The target is a helix-turn-helix protein, a member of a broad class best known for binding DNA. The binder is an antibody Fv, a heavy and a light variable domain. Every structure and every binding outcome described here was computed, not measured at the bench, so treat them all as predictions.

Target: MNNNTSLEQSIVKRLSEYRRLSGVTQEELATRIGTKQPVISEFERMMNPPTLGFIERVANALGVEIKIRIQPGHTDDIYGGS

Starting design, heavy and light chains: VH: QVQLVQSGAEVKKPGSSVKVSCKASGGTLSNYYISWVRQAPGQGLEWMGWIFPTYGTTNYAQKFQGRVIITADESSNTAYMELNSLKSEDTAVYYCAKHLRDDDENSDFKVMIGLDIWGQGTMVTVSS VL: DIVLTQTPLSLPVSLGDQASISCRSSQSVLDINGENQLHWYLQKPGQSPKLLIYKVSDRFSGVPDRFSGSGSGTDFTLKISRVEAEDLGVYFCSQFTPGQPATFGAGTKLELK

This is the structural model for those sequences.
Amino acid sequence: MNNNTSLEQSIVKRLSEYRRLSGVTQEELATRIGTKQPVISEFERMMNPPTLGFIERVANALGVEIKIRIQPGHTDDIYGGS
Amino acid sequence: QVQLVQSGAEVKKPGSSVKVSCKASGGTLSNYYISWVRQAPGQGLEWMGWIFPTYGTTNYAQKFQGRVIITADESSNTAYMELNSLKSEDTAVYYCAKHLRDDDENSDFKVMIGLDIWGQGTMVTVSS
Amino acid sequence: DIVLTQTPLSLPVSLGDQASISCRSSQSVLDINGENQLHWYLQKPGQSPKLLIYKVSDRFSGVPDRFSGSGSGTDFTLKISRVEAEDLGVYFCSQFTPGQPATFGAGTKLELK
């Protein structure tokens, strides 16, 4: 089903894709972080909600850093009463 | 303005270990990926591995897997590279270097990229 | 591992010449943002390497504009428009694609004829 798509799901998908494109195995990524391969497998399958800290560690082990932008929301009150 | 200053030259016997230090000034080491690169006399550059000190994350070249240990000490702002079971082929100048971090405003990720600041190098000579 | 093949390995020049150095990668060097992580260094005798160009074409701070980088796919080039004495030394290309072991080309020695 098309259940979208928490911010965590989007980030995990991007990181998982980059790991695969880079030819890094789950076992190798686990070694870089200091954990075991099943932890990476569970992370990539979203078996449990990951913490931001763990997501950052995965990203850093791939040599990248997540950027967070906080944008203004949509609001009709920006209109000056049309 | 970051500077990396390495420990002095060492002469070692085969089978021993060496630990080279790399002290940062003008910046906080834990904010950077730090690589170690070596160069045998008259030879090219050979990447050994990197560390991201905040998490202690390491990535080692396969050639050095099992012989190299890269660490960092946040309190002394110093990275270390230890190479075990030394052979004559390990005679080289060993460099530490920090990675430039690319933060393109239009990209979703900051990326560790090339090595912008290098230490002065540490000559390690392995001879009997 | 990504193999970087530099040509030529030795490049004799006269001062004022244009110089061109090639680096070919065995596979893509694209990062998560789709940018090529191909960089160039100069090592002068008795010195540490210095970054010249990063991400194919971006000049590092303090690098003269006579140095330029270009390329796409797996083929990359460093050019020096007018060689000066201070440009002599060994040039290395490198890739630091974070998911791959970092690698260097074998080097190109730029030397006087």

Residues are numbered sequentially along each chain as shown, not by an antibody numbering scheme.

In the starting model, the antibody sat across two helical stretches of the target, the strand at V64 to I66 and the loops beside them. Heavy CDR-H2 lay over the target's E56 to A61 helix and reached R32. There, W50 rested against A61, Y55 touched E56, R57 and N60, and T58 paired with R32 backbone to backbone. Y33 of CDR-H1 hydrogen-bonded to the backbone of N60.

The long CDR-H3 ran along the target strand. F109 filled a patch formed by R14, L15, V64 and I66, while R101 and D103 made salt bridges to E65 and K67. The light chain covered the other side: I32 touched Y18 and V64, and P98 sat near Y18, L62 and G63. This is a mixed surface, with greasy patches surrounded by charge.

## Round 1: heavy N59E + light I32W

This pair of mutations was predicted to bind far worse, so the parent sequence stayed as it was. Heavy N59, in CDR-H2, had hydrogen-bonded to the target's R32. Glutamate replaced that with a salt bridge to R32, but it also placed a negative charge near the target's E28. Light I32, in CDR-L1, gave up Y18 and V64 for a tryptophan surface against R14, Y18 and L21. The pairing between heavy T58 and R32 disappeared too. Repulsion from E28 may have offset the new salt bridge, but the two changes can't be separated here.

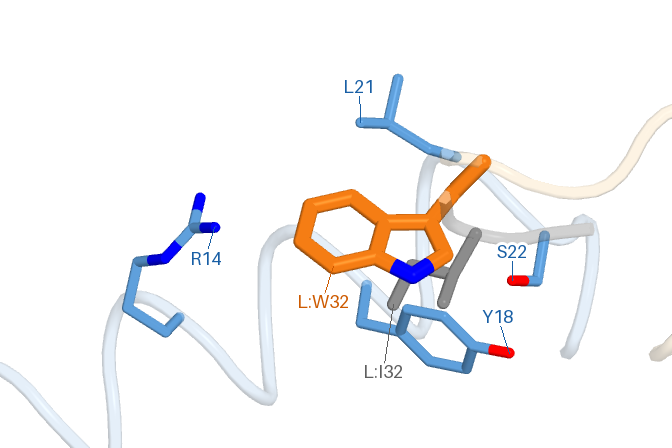
Light I32W in orange, with the old isoleucine in gray and target residues R14, Y18, L21 and S22 in blue. Each close-up shows one of several predicted models, with close polar atoms joined by dashes; a bond that most other predictions lack is treated as absent in the text.

## Round 2: heavy Y33H + heavy Y55M

The model expected this double mutant to bind worse, and it was not carried forward. Heavy Y33 had combined a hydrogen bond to the backbone of N60 with contact against N60 and G63. Histidine kept the hydrogen bond but lost the surrounding contact. At position 55, tyrosine's hydrogen bond to E56 and its broad contact with E56, R57 and N60 gave way to a single hydrogen bond from methionine's backbone to R57. A likely reason is the loss of aromatic surface at both sites, though the round doesn't say which loss mattered more.

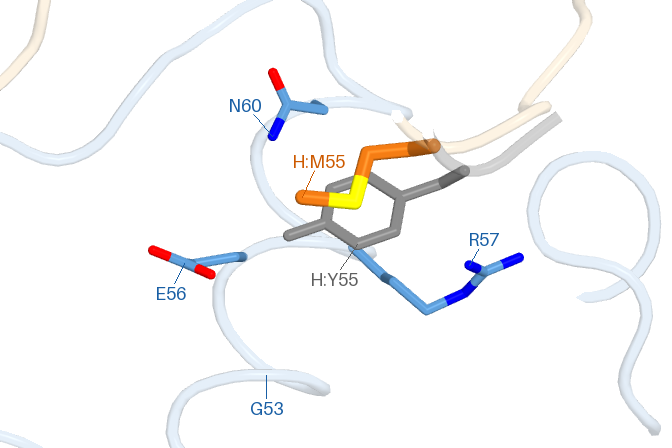
Heavy Y55M beside target residues G53, E56, R57 and N60.

## Round 3: heavy W50S

On its own, this mutation was computed to be strongly unfavorable, and the parent sequence was kept. Heavy W50, in CDR-H2, had laid its large aromatic side chain against the target's A61. Serine, small and polar, made no lasting contact with the target. Heavy T57 also lost its touch on A61, and light I32 its touch on V64. New light-chain contacts to S22 and L62 did not make up for it in the prediction. The simplest inference is that A61, a small nonpolar residue, is better covered by a broad hydrophobic side chain than by a short polar one.

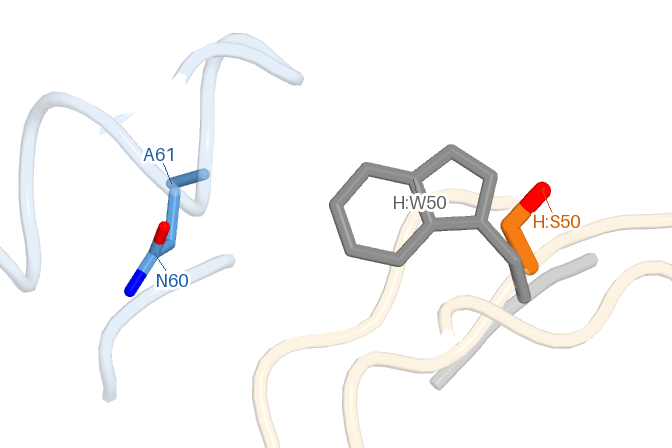
Heavy W50S near target residues N60 and A61.

## Round 4: heavy Y55N

This mutation was predicted to bind better, and it became part of the parent sequence. Asparagine gave up tyrosine's hydrogen bond to E56 and much of its contact area. In return it hydrogen-bonded to the target's N60 while still touching R57. Nearby, heavy F52 gained contact with E65, although light I32 lost V64. A compact polar side chain may suit this polar stretch of helix better than a large ring, even though it covers less surface.

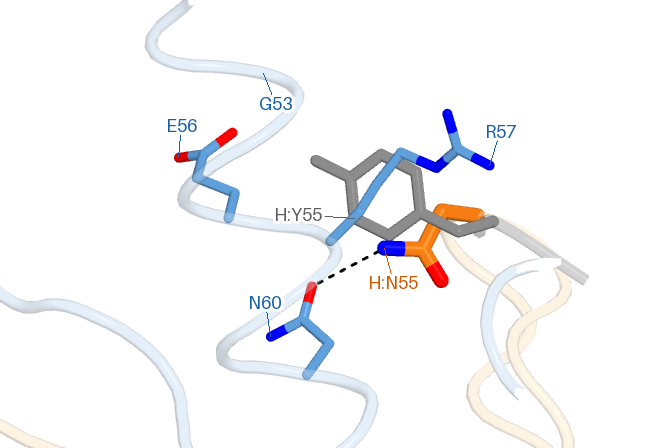
Heavy Y55N with target residues G53, E56, R57 and N60.

## Round 5: heavy Y33L

Leucine at heavy position 33 was predicted to destabilize the complex badly, so the mutation was dropped. The parent's tyrosine hydrogen-bonded to the backbone of N60 and lay against N60 and G63. Leucine held on to none of this. The backbone pairing between heavy T58 and R32 also vanished, along with the contact between R101 and E65. Leucine is hydrophobic but cannot hydrogen-bond through its side chain, which probably explains part of the penalty.

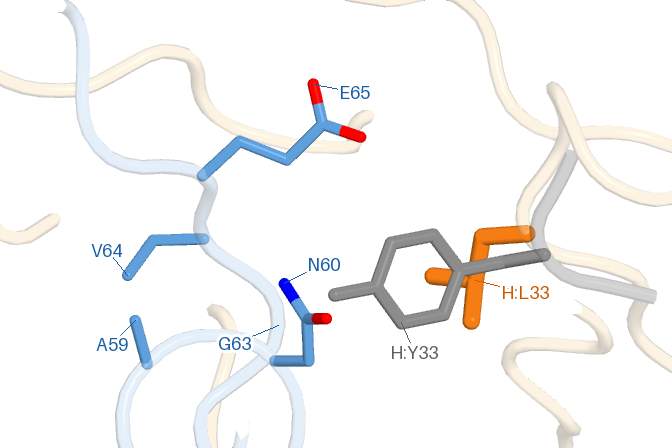
Heavy Y33L with target residues A59, N60, G63, V64 and E65.

## Round 6: heavy T58I + light N33F

Together, these two mutations were more likely to bind, by the model, and both were carried forward. Heavy T58, in CDR-H2, met R32 through its backbone, and isoleucine kept that pairing. Light N33, in CDR-L1, had only a marginal brush with R14, whereas phenylalanine settled against the target's Y18. Heavy Y33 added a hydrogen bond to the backbone of V64, and T57 reached I33 and R57. There were losses as well: N59's hydrogen bond to R32 and F109's contact with R14. The new aromatic contact with Y18 is a plausible contributor, but the pair was never split, so neither mutation can claim the gain.

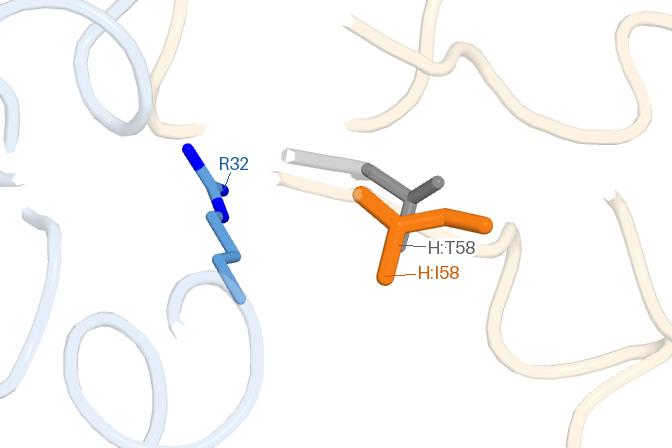
Heavy T58I beside target residue R32.

## Round 7: heavy Y33T + heavy N55F

This combination was predicted to bind worse, and the parent sequence held. Heavy Y33 now hydrogen-bonded to the backbones of N60 and V64, and threonine kept only a faint touch on N60. At position 55, phenylalanine spread over E56, R57 and N60 but lost asparagine's hydrogen bond to N60. Heavy T57 picked up a hydrogen bond to N60, while F52 and R101 both lost contact with E65. Threonine is too small to replace tyrosine's surface, which may account for some of the drop. The share owed to phenylalanine remains unknown.

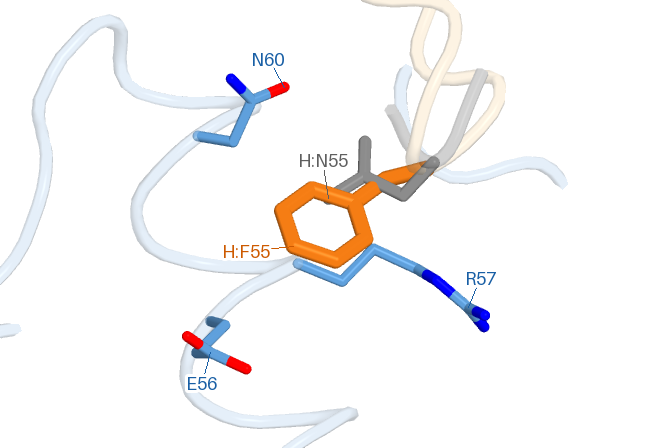
Heavy N55F with target residues E56, R57 and N60.

## Round 8: heavy K110I

The model saw essentially no difference here, and the parent sequence was kept. Heavy K110, in CDR-H3, paired with E65 backbone to backbone, and its side chain touched E65 and K67. Isoleucine preserved the backbone pairing and the contact with K67 but lost the side-chain contact with E65. With the backbone link intact, the lysine's charge seems to have been worth little at this spot.

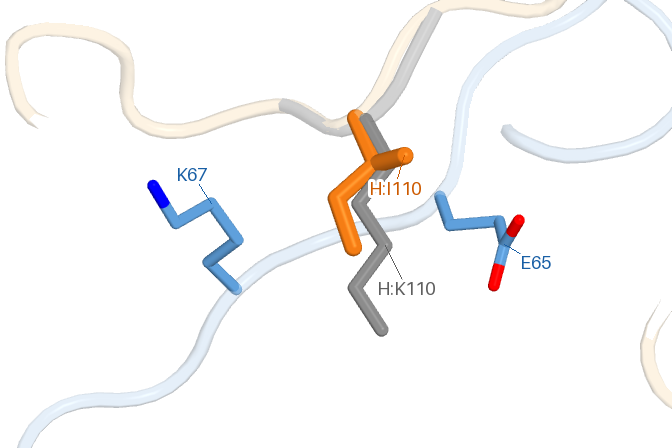
Heavy K110I with target residues E65 and K67.

## Round 9: heavy R101K

Swapping one positively charged residue for another was predicted to be neutral, and the mutation was not adopted. Heavy R101, in CDR-H3, contacted the target's E65 and formed a salt bridge with it. Lysine did both as well. The one recorded loss was K110's side-chain contact with E65. The likely reading is that a positive charge opposite E65 matters more than which residue carries it.

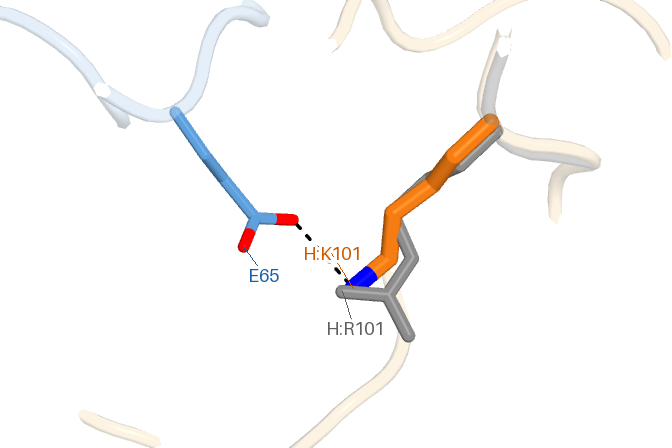
Heavy R101K facing target residue E65.

## Round 10: heavy I58L

This mutation was also computed to make no real difference, so isoleucine stayed in the parent sequence. Heavy I58 met R32 through a backbone pairing, and leucine made the same one, with no other contact change. The two side chains are similar in size and both hydrophobic, so a level result fits.

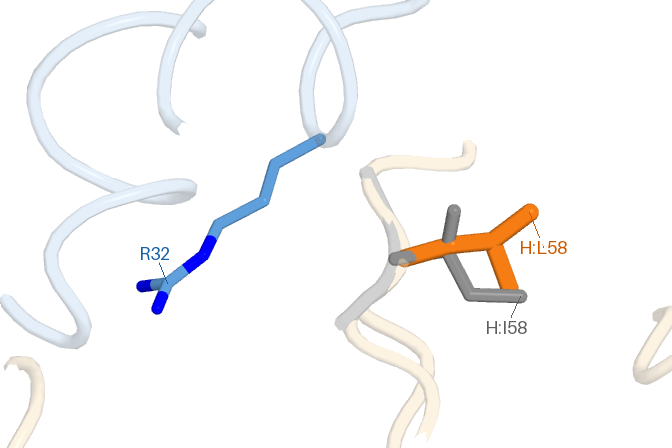
Heavy I58L beside target residue R32.

## Round 11: light I32G

Removing this side chain was predicted to stabilize the complex, and glycine was carried forward. In the parent, light I32 lay against the target's Y18 and L21. Glycine gave up both contacts, and its backbone formed a hydrogen bond to S22 instead. On the heavy chain, Y33 gained contact with E65 and F109 regained R14, though Y33 lost its hydrogen bond to the backbone of V64. Glycine's small size may let the loop meet the target through its backbone, but the contacts only partly explain the gain.

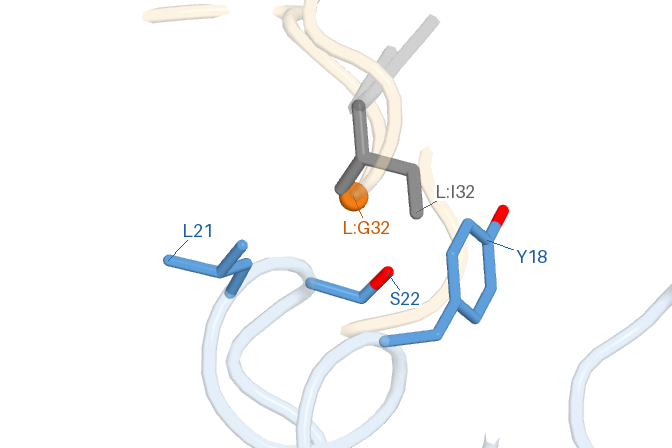
Light I32G with target residues Y18, L21 and S22.

## Round 12: heavy I58P + light T97L

The pair was predicted to bind far worse, and the parent sequence was retained. Heavy I58's backbone pairing with R32 was lost with proline. Heavy T57 lost I33 and A61, and light G99 lost its backbone pairing with S22. Light position 97, in CDR-L3, made no lasting target contact either as threonine or as leucine. Proline lacks the backbone N–H found in other residues, which may be why the R32 pairing failed, although a contribution from T97L can't be excluded.

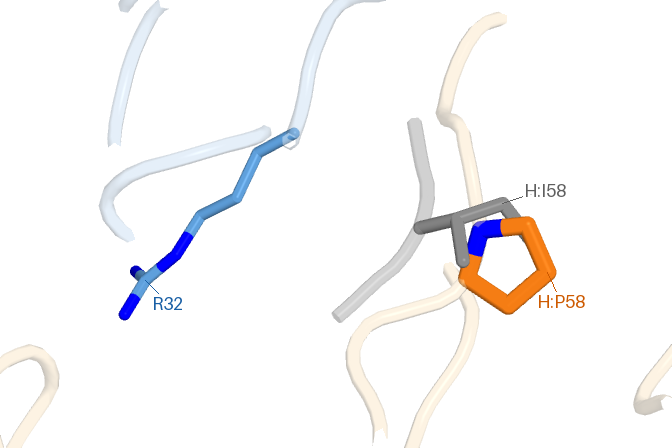
Heavy I58P beside target residue R32.

## Round 13: light G32W

Tryptophan at light position 32 was less likely to bind, by the model, and glycine stayed. Glycine's backbone hydrogen bond to S22 was replaced by broad contact with E17, Y18 and L21. Elsewhere, heavy D108 lost its salt bridge to R69, F109 lost R14, and light P98 lost Y18. Tryptophan's bulk may have cost more in neighboring contacts than its own surface returned.

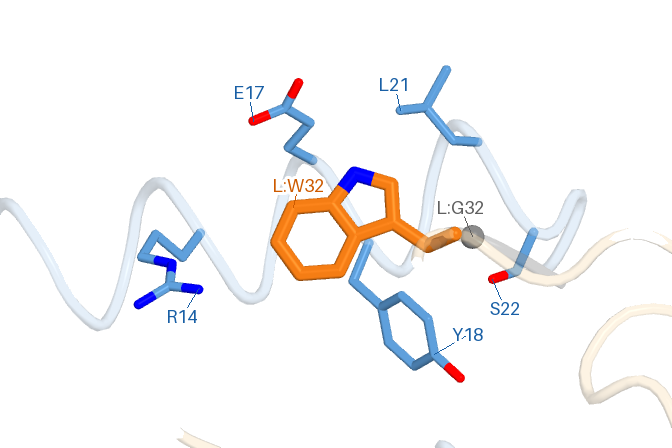
Light G32W with target residues R14, E17, Y18, L21 and S22.

## Round 14: heavy V111T

This mutation was predicted to leave binding about level, and it was not taken up. Heavy V111, in CDR-H3, rested against the target's V64. Threonine, similar in size but more polar, kept only light touches on Y18, G63 and V64. The weaker contact apparently cost little.

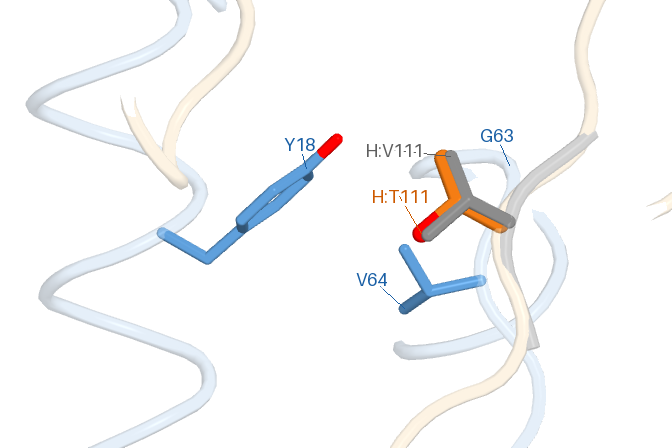
Heavy V111T with target residues Y18, G63 and V64.

## Round 15: heavy I58D + heavy D108F

These two mutations together were computed to be unfavorable, and the parent sequence was unchanged. At position 58, aspartate kept the backbone pairing with R32. Heavy D108, in CDR-H3, had formed salt bridges with R14 and R69. Phenylalanine kept the backbone pairing with K67 and covered I11, R14 and I66, but it could not replace the charge. Losing a negative charge between two arginines is a reasonable explanation, with the caveat that I58D changed at the same time.

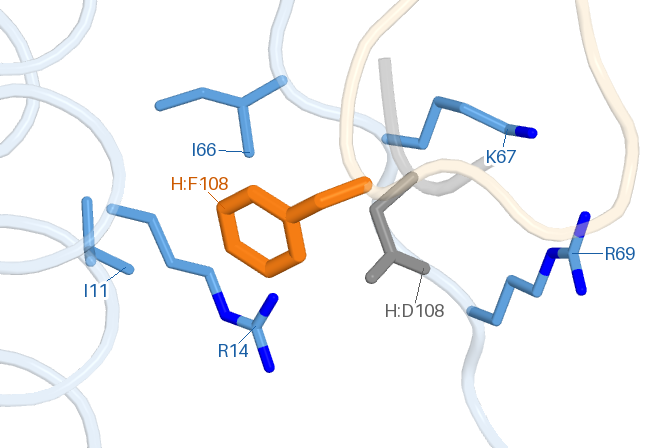
Heavy D108F with target residues I11, R14, I66, K67 and R69.

## Round 16: heavy I58F

Phenylalanine at heavy position 58 was predicted to bind about as well as isoleucine, and the parent sequence stayed put. The backbone pairing with R32 survived, and no other contact changed. The extra aromatic bulk found nothing new to hold, which is consistent with the flat result.

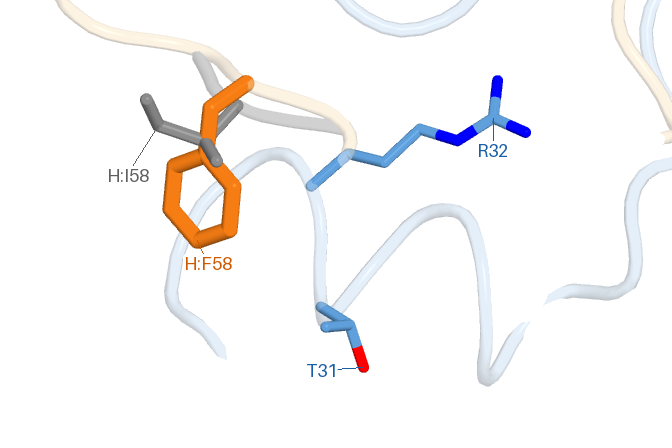
Heavy I58F beside target residues T31 and R32.

## Round 17: heavy I58P + heavy N106S

This pair was predicted to destabilize the complex severely, and it was rejected. Proline again lost the backbone pairing with R32. Heavy N106, in CDR-H3, had no lasting target contact before the change, and serine had none after it. Further losses were N55's hydrogen bond to N60, T57's contact with A61 and D108's salt bridge to R69. The missing backbone pairing is the likelier culprit, though N106S was not tested alone.

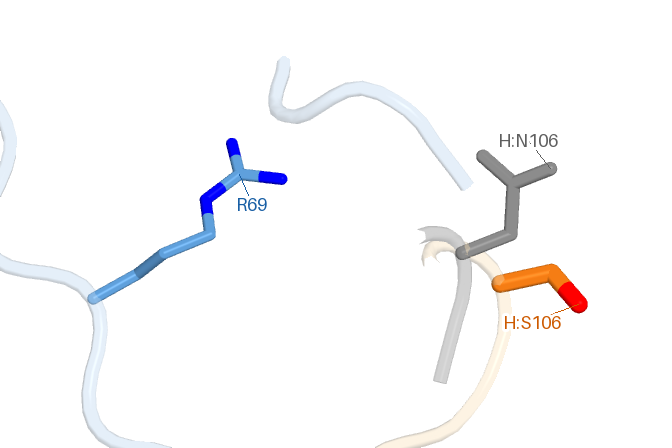
Heavy N106S near target residue R69.

## The final design

The best design was the parent sequence left after round 11. It carries heavy Y55N + T58I and light I32G + N33F, and it is predicted to bind far better than the starting design.

Final design, heavy and light chains: VH: QVQLVQSGAEVKKPGSSVKVSCKASGGTLSNYYISWVRQAPGQGLEWMGWIFPTNGTINYAQKFQGRVIITADESSNTAYMELNSLKSEDTAVYYCAKHLRDDDENSDFKVMIGLDIWGQGTMVTVSS VL: DIVLTQTPLSLPVSLGDQASISCRSSQSVLDGFGENQLHWYLQKPGQSPKLLIYKVSDRFSGVPDRFSGSGSGTDFTLKISRVEAEDLGVYFCSQFTPGQPATFGAGTKLELK

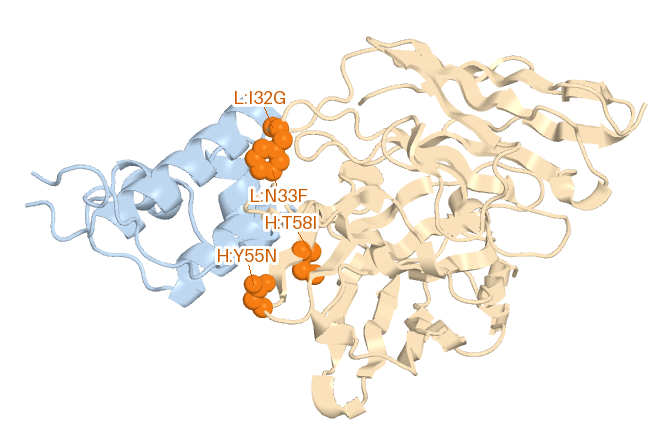
The whole final complex, with the target in pale blue, the binder in pale orange and the side chains that differ from the start as orange spheres.

## What this target wants from a binder

Over the target's E56 to A61 helix, the predictions favor a large aromatic at heavy 50, where tryptophan covers A61 and serine failed badly. Heavy 33 favors tyrosine, which offers both a ring and a hydrogen bond to the backbone of N60. Leucine alone was much worse there, and histidine and threonine each sat in a losing pair. Heavy 55 favors a small polar residue: asparagine beat tyrosine on its own, while methionine and phenylalanine appeared only in losing pairs.

At heavy 58, the backbone pairing with R32 appears to matter more than the side chain. Isoleucine, leucine and phenylalanine were about equal, while proline lost the pairing and fared very badly both times, each time alongside another mutation.

Along the strand, matched charge is the theme. Heavy 101 wants a positive charge facing E65, and arginine and lysine served equally well. Heavy 108 probably wants a negative charge near R14 and R69, though that rests on one double mutant. Heavy 110 and 111 are more forgiving.

On the light chain, position 32 favors glycine over isoleucine or tryptophan. An aromatic at position 33 touches Y18 and may help, but it was tested only alongside T58I. What the predictions advise against is proline at heavy 58, bulk at light 32, and trading away tyrosine 33 or tryptophan 50 on the heavy chain. A negative charge near E28 is a more tentative warning, since heavy N59E was never tried alone.